Editing a nanobody against a Salinispora transposase

The target is a transposase from Salinispora, or possibly one domain of it. The modelled site spans a helix and its flanking loops, and mixes aromatic, aliphatic and acidic side chains.

Target sequence: MATHARPRLGLSTVQLCNRMILSARRIITEHWPRVDRCPICGSGWPCPPTETAYDYLATVGQGNWVPPQRAGSRR

Starting nanobody: DVQLVESGGGVVQPGGSLRLSCVASGYTLSTYSMGWYRQAPGKEREKVAHIFRGGGTTYADSAKGRFTISRDESKNTVYLQMNSLRPEDTAAYYCRALLSSTREDYWGQGTLVTVSS

Predicted starting complex, target first:
Amino acid sequence: MATHARPRLGLSTVQLCNRMILSARRIITEHWPRVDRCPICGSGWPCPPTETAYDYLATVGQGNWVPPQRAGSRR
Amino acid sequence: DVQLVESGGGVVQPGGSLRLSCVASGYTLSTYSMGWYRQAPGKEREKVAHIFRGGGTTYADSAKGRFTISRDESKNTVYLQMNSLRPEDTAAYYCRALLSSTREDYWGQGTLVTVSS
């Protein structure tokens, strides 16, 4: 039985994709405006991190995702 | 420079529909994310809808299920289809083109929508 051991300690392609999705969603949530500006960047929505996060989500078919509407949740 | 021209506003009865258009010149539409905002008398301007460069869309709660933002790259145009209009949708509607990383933020002069019986 010939097996090819993978000496890497990194994530699989699927695991990396899932982590990127979660990271993009976290960015969008944390940067979501309270009134009309990003609470982290101080700029108008969408801020540059939000734009980048939505660009990524579009590549995986999740470009319409929005944070849950429960105000004040930080989880 | 980017120039945005809105059109399609008018007077419509409650329950009616309108399609707003925003024609862009001086740039390729795919460079920017685009949005529609509105401002009713005595109120602050608020987001209605936004479409990102990759095609993802977001809507204000007041617009979900009734309004649809879309773009046609061949005509360098962004649309807002507004259905089931209500009197509280009465406002000036503004088109926005945005590339936040370069601080490019352009606004049209607006088109008036009046929903009244």

All structures and binding effects here come from computer prediction, not measurement. Residues are numbered sequentially along each chain, not by an antibody scheme. Each candidate is one edit to the parent, the best nanobody so far.

1. I'm tempted to drop Ser33→Tyr from the panel. Would that mean missing a better binder? No, drop it; predicted binding declines. In the parent, Ser33 of CDR1 hydrogen-bonds to target Glu51, while the candidate has no reliable bound model. Tyrosine keeps a hydroxyl, but probably holds it too far out on too bulky a ring.

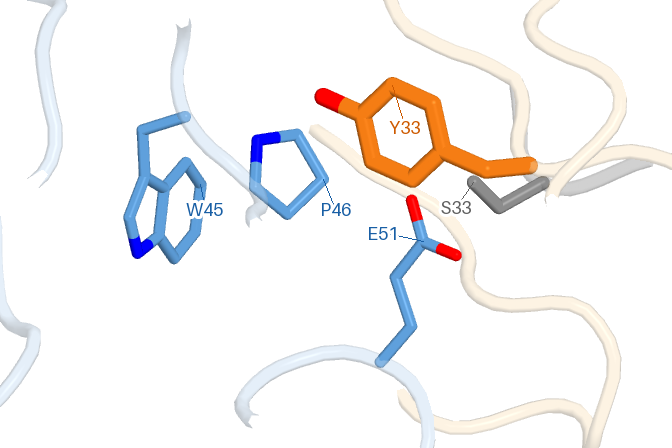
Ser33→Tyr, with the old side chain in gray, the new one in orange, and target Trp45, Pro46 and Glu51 in blue. Throughout, dashed lines are the polar contacts of just the one model drawn; the description keeps to bonds found in a majority of the models.

2. Is Thr57→Tyr expected to keep, gain or lose binding? It is likely to lose binding. Thr57 of CDR2 hydrogen-bonds to target Asn64 through both backbone and side chain. The candidate cannot be placed with confidence, but a long aromatic group seems ill suited to that close polar pairing.

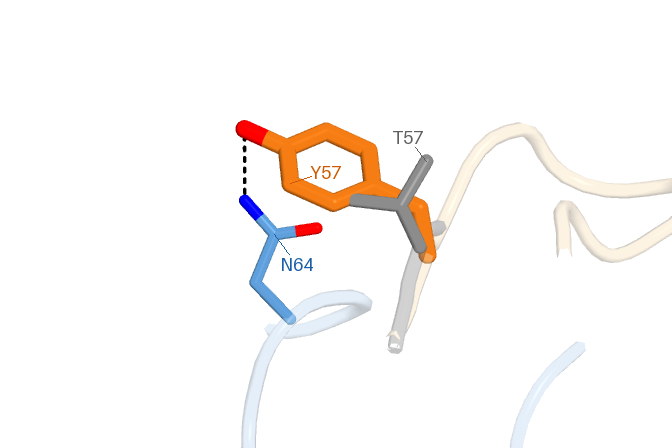
Thr57→Tyr beside target Asn64.

3. Is Ser100→Thr worth synthesizing if my goal is tighter binding? No, it is predicted to bind worse. Ser100 of CDR3 hydrogen-bonds to the backbone of target Pro46, lies against Cys47, Pro48 and Glu51, and bonds to Glu51 through its own backbone. The new contacts are uncertain; this snug spot may lack room for an extra methyl group.

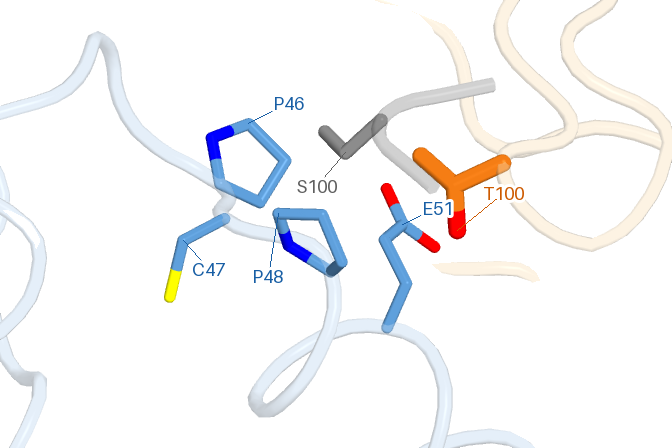
Ser100→Thr with target Pro46, Cys47, Pro48 and Glu51.

4. Would I miss a better binder by dropping Gly56→Gln? No, drop it; computed binding falls sharply. Gly56 of CDR2 only grazes target Gly63 and Asn64, and the candidate finds no dependable pose. Glycine can matter despite making little contact, perhaps here by letting the loop turn tightly beside the target.

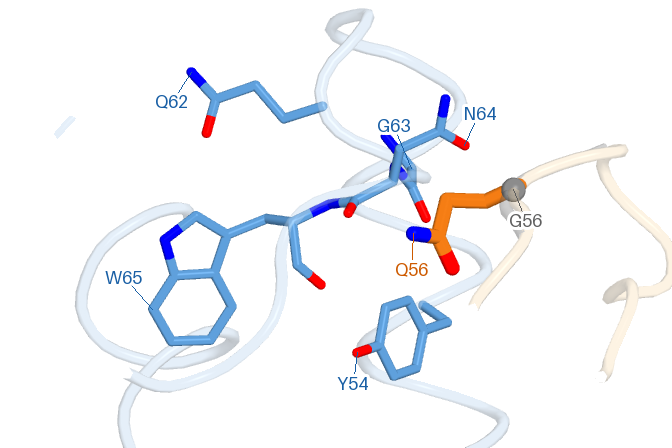
Gly56→Gln laid onto the parent's pose, with target Tyr54, Gln62, Gly63, Asn64 and Trp65.

5. Should I expect Gly54→Thr to keep, gain or lose binding? Expect a large loss. Gly54 of CDR2 sits at the edge of contact with target Asp55 and Ala58. With no trustworthy model of the new complex, one guess is that threonine, which branches right next to the backbone, strains the loop.

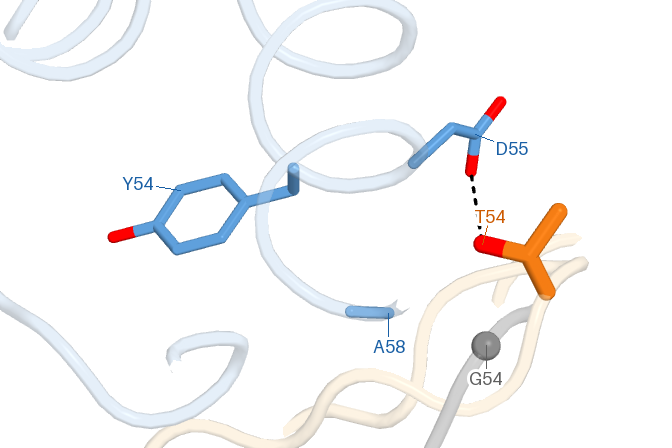
Gly54→Thr near target Tyr54, Asp55 and Ala58.

6. For tighter binding, is Gly56→His worth making? No, it is predicted to bind far worse. The parent's light contact with target Gly63 and Asn64 gives way to an uncertain pose. Histidine and glutamine differ chemically yet fare alike, which suggests a problem of space or backbone shape.

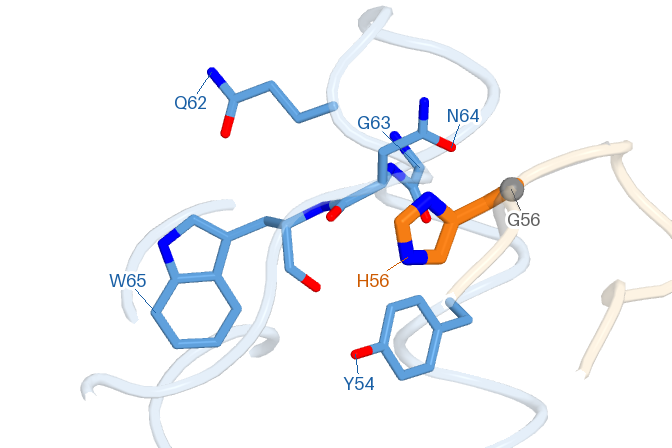
Gly56→His laid onto the parent's pose, with target Tyr54, Gln62, Gly63, Asn64 and Trp65.

7. If I leave out Leu99→Ile, do I miss a better binder? Yes, keep it; it is predicted to bind better and becomes the parent. Both side chains at this CDR3 position merely brush target Glu51, so the contacts do not explain the gain.

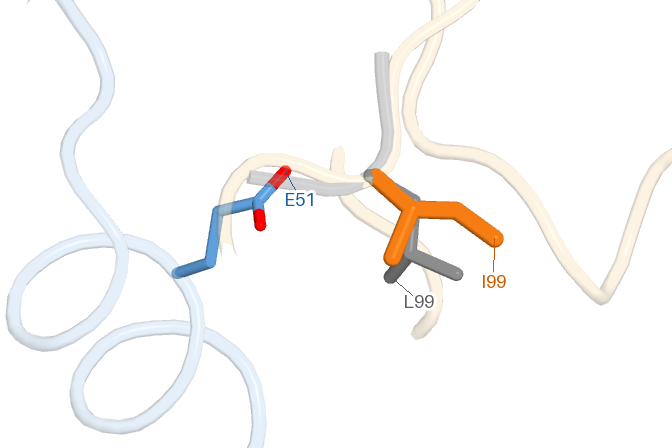
Leu99→Ile beside target Glu51.

8. Will Phe52→Met keep, gain or lose binding? The prediction is a heavy loss. Phe52 of CDR2 rests against target Trp45, Pro46, Glu51 and Tyr54, at the centre of the site. The candidate has no convincing pose. Methionine is hydrophobic too, but its flexible chain probably cannot replace a broad, flat ring.

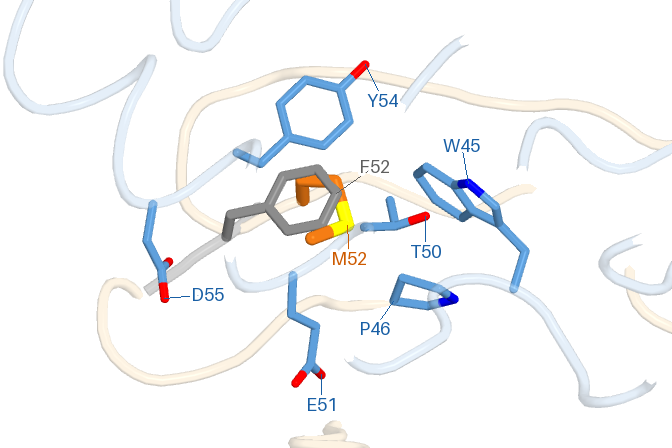
Phe52→Met among target Trp45, Pro46, Thr50, Glu51, Tyr54 and Asp55.

9. Does His50→Leu merit synthesis if I want a tighter binder? No, its computed binding is far worse. His50 of CDR2 lies against target Trp45 and Pro46, whereas leucine's contacts cannot be assigned. Tryptophan and proline both pair well with flat rings, which may be what leucine lacks.

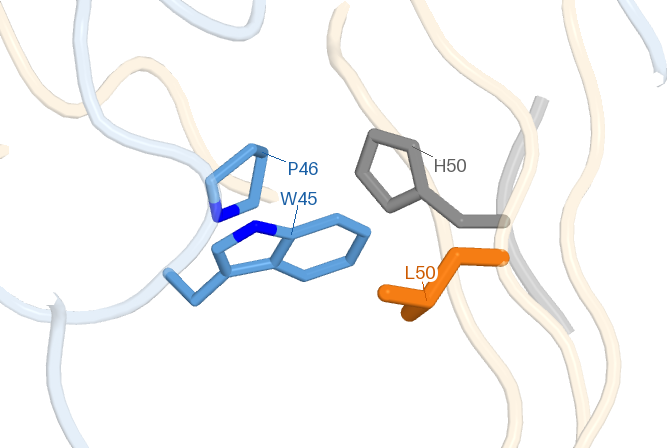
His50→Leu beside target Trp45 and Pro46.

10. Suppose I drop Arg53→Thr. Am I passing up a better binder? No, predicted binding declines steeply. Arg53 of CDR2 leans on target Asp55 and forms a salt bridge with it. The candidate's placement is unresolved, but short, neutral threonine cannot supply that charge pairing, a plausible cause of the loss.

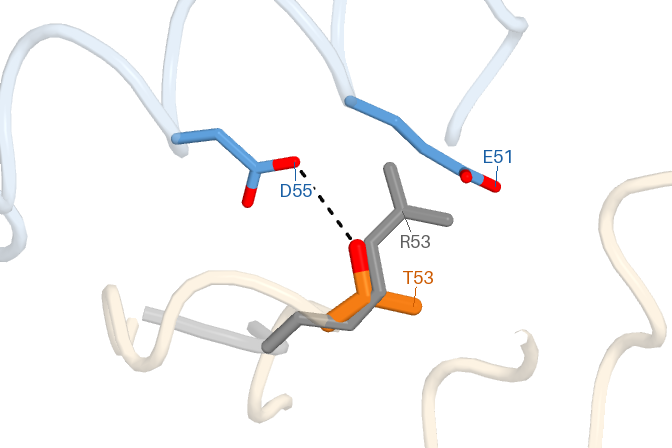
Arg53→Thr with target Glu51 and Asp55.

11. Is Gly56→Val expected to keep, gain or lose binding? It is likely to lose binding. Where glycine skims target Ala58, Gly63 and Asn64, valine presses against target Tyr54, Asn64 and Val66, and the nanobody shifts. Its Lys47 gains a hydrogen bond to the backbone of target Trp45, its His50 gains one to target Glu51, and its Thr58 meets Trp45. However, binder Arg53 loses its salt bridge to Asp55, and binder Thr57 its hydrogen bonds to Asn64. The new contacts apparently do not repay those lost.

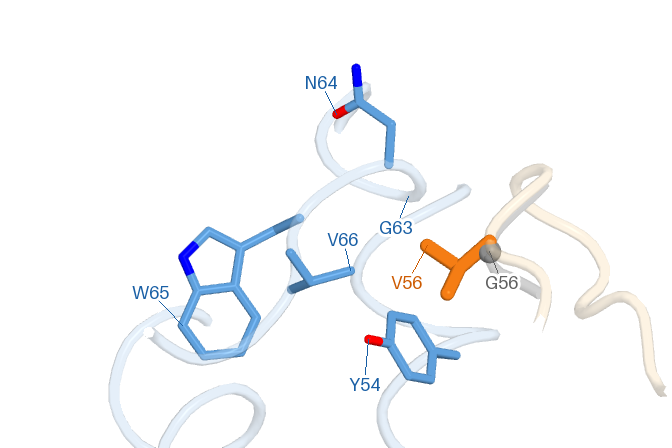
Gly56→Val, with the parent laid onto the new pose beside target Tyr54, Gly63, Asn64, Trp65 and Val66.

12. Is Phe52→Asn worth synthesizing for tighter binding? No, it is predicted to bind much worse, and no reliable complex emerges. A small polar amide presumably covers little of the surface that the ring shares with target Trp45, Pro46, Glu51 and Tyr54.

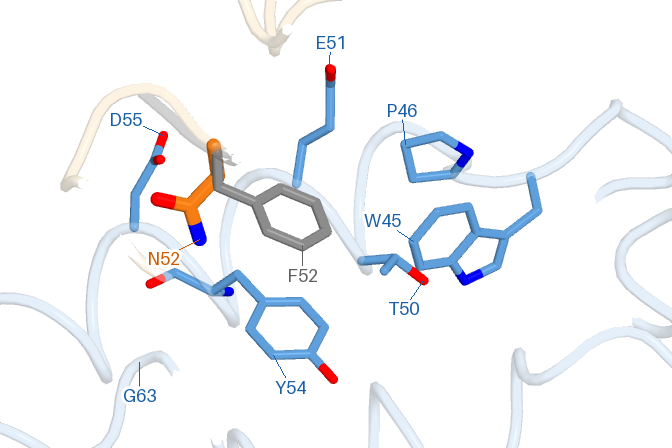
Phe52→Asn laid onto the parent's pose, with target Trp45, Pro46, Thr50, Glu51, Tyr54, Asp55 and Gly63.

13. Would cutting Phe52→Lys from the panel cost me a better binder? No, cut it; modelled binding is far weaker. Lysine could in principle pair with target Glu51, which the parent's ring touches, but no credible pose supports this. Hydrophobic, polar and charged replacements all fare badly, pointing to a need for the ring itself.

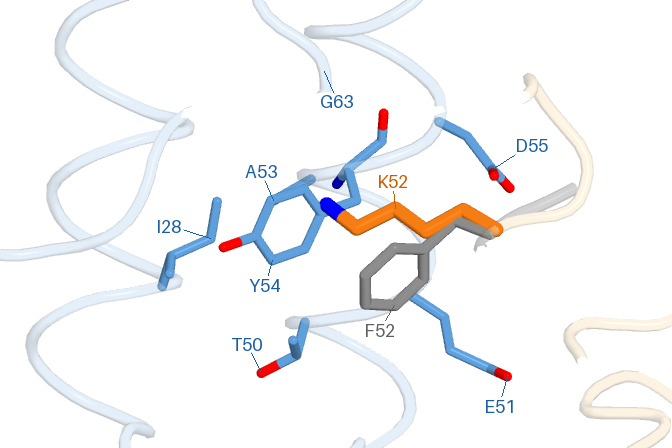
Phe52→Lys laid onto the parent's pose, with target Ile28, Thr50, Glu51, Ala53, Tyr54, Asp55 and Gly63.

14. Should Gly54→Leu keep, gain or lose binding? It is expected to gain, and it joins Ile99 in the parent. Glycine hardly reaches target Asp55, whereas leucine lies against it and hydrogen-bonds to it through the binder's backbone. Binder Thr57 gains a backbone-to-backbone bond with target Gly63. In CDR3, Ser100 gains a bond to target Glu51 but gives up its contacts with Pro46, Cys47 and Pro48, while binder Arg103 takes up a bond to the Pro46 backbone. Leucine branches farther from the backbone than threonine, which may explain their opposite outcomes here.

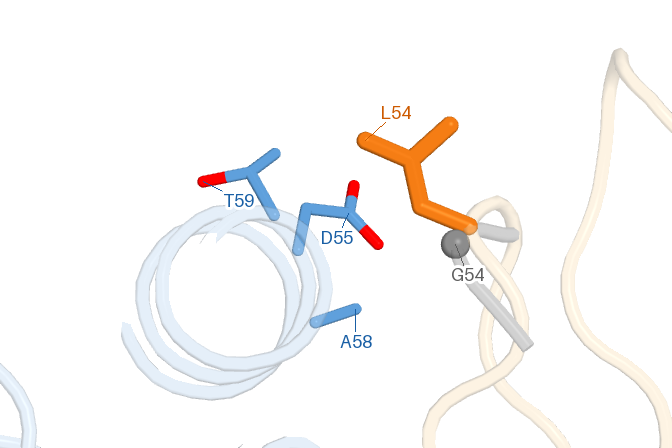
Gly54→Leu near target Asp55, Ala58 and Thr59.

15. With tighter binding as my goal, is Thr58→Val worth making? Yes, it is predicted to bind better and is carried forward. Both residues at this CDR2 position nestle against target Trp45, Tyr54 and Val66. Valine keeps threonine's shape but swaps its hydroxyl for a methyl, probably a better match for this nonpolar patch.

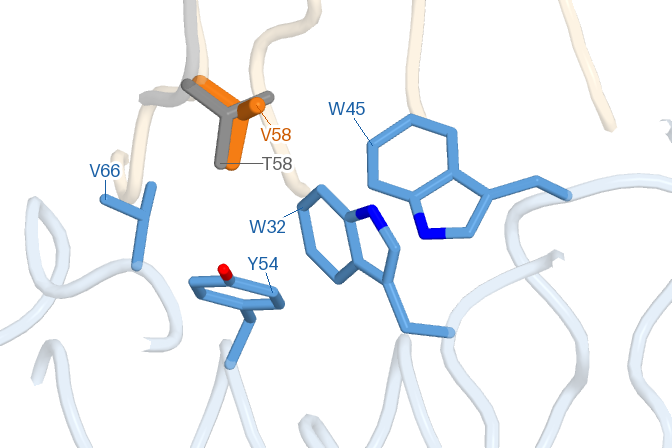
Thr58→Val with target Trp32, Trp45, Tyr54 and Val66.

16. I'm tempted to drop the reversion Leu54→Gly. Would I miss a better binder? No, predicted binding declines, so Leu54 stays. Glycine retains the backbone hydrogen bond to target Asp55, but the side-chain contact goes, as does the bond between binder Thr57 and target Gly63. Leucine's benefit therefore seems to extend beyond its own backbone bond.

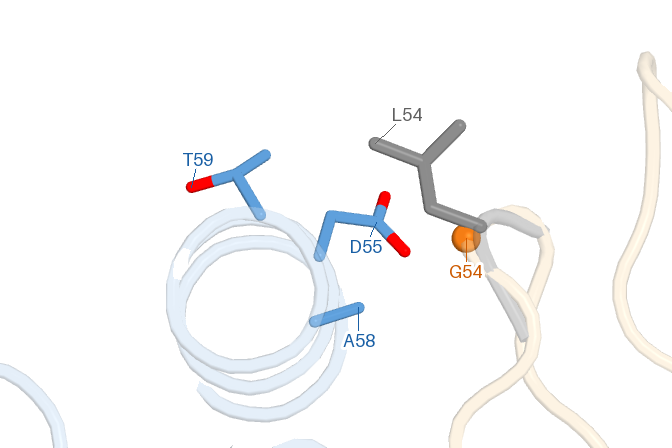
Leu54→Gly near target Asp55, Ala58 and Thr59.

The best design overall is Gly54→Leu/Thr58→Val/Leu99→Ile. It is predicted to bind far better than the starting nanobody, and its interface is modelled with confidence.

Final sequence: DVQLVESGGGVVQPGGSLRLSCVASGYTLSTYSMGWYRQAPGKEREKVAHIFRLGGTVYADSAKGRFTISRDESKNTVYLQMNSLRPEDTAAYYCRALISSTREDYWGQGTLVTVSS

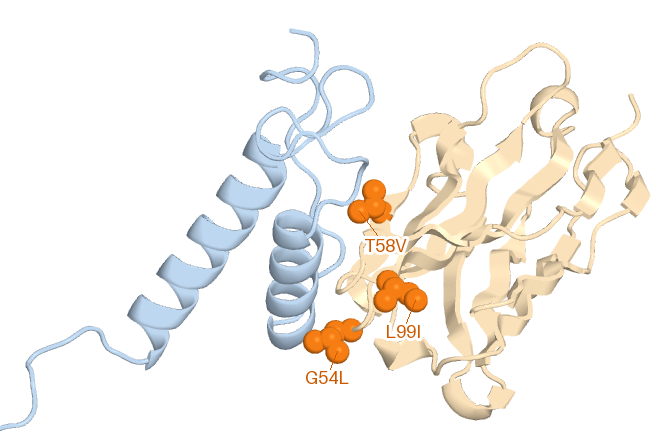
The whole final complex, with the target in pale blue, the binder in pale orange, and binder Leu54, Val58 and Ile99 as orange spheres.

The predictions favor a binder that meets this target mainly through CDR2. They favor rings at binder positions 50 and 52 against target Trp45 and Pro46, a long, positive side chain at 53 for target Glu51 and Asp55, leucine at 54 against Asp55, and a compact nonpolar residue at 58 for target Trp45, Tyr54 and Val66. Around this core they favor the binder's small hydrogen-bonding residues Ser33, Thr57 and Ser100, and, for reasons unclear, isoleucine at 99. Binder Lys47, Arg96, Leu98 and Arg103 also contact the target around Trp45 and Pro46, but no edit tests them.

The predictions disfavor replacing the binder's rings or Arg53, enlarging its small polar residues, or putting threonine at 54. They also favor leaving binder Gly56 alone, since every side chain tried there lowers predicted binding, even one that adds contacts.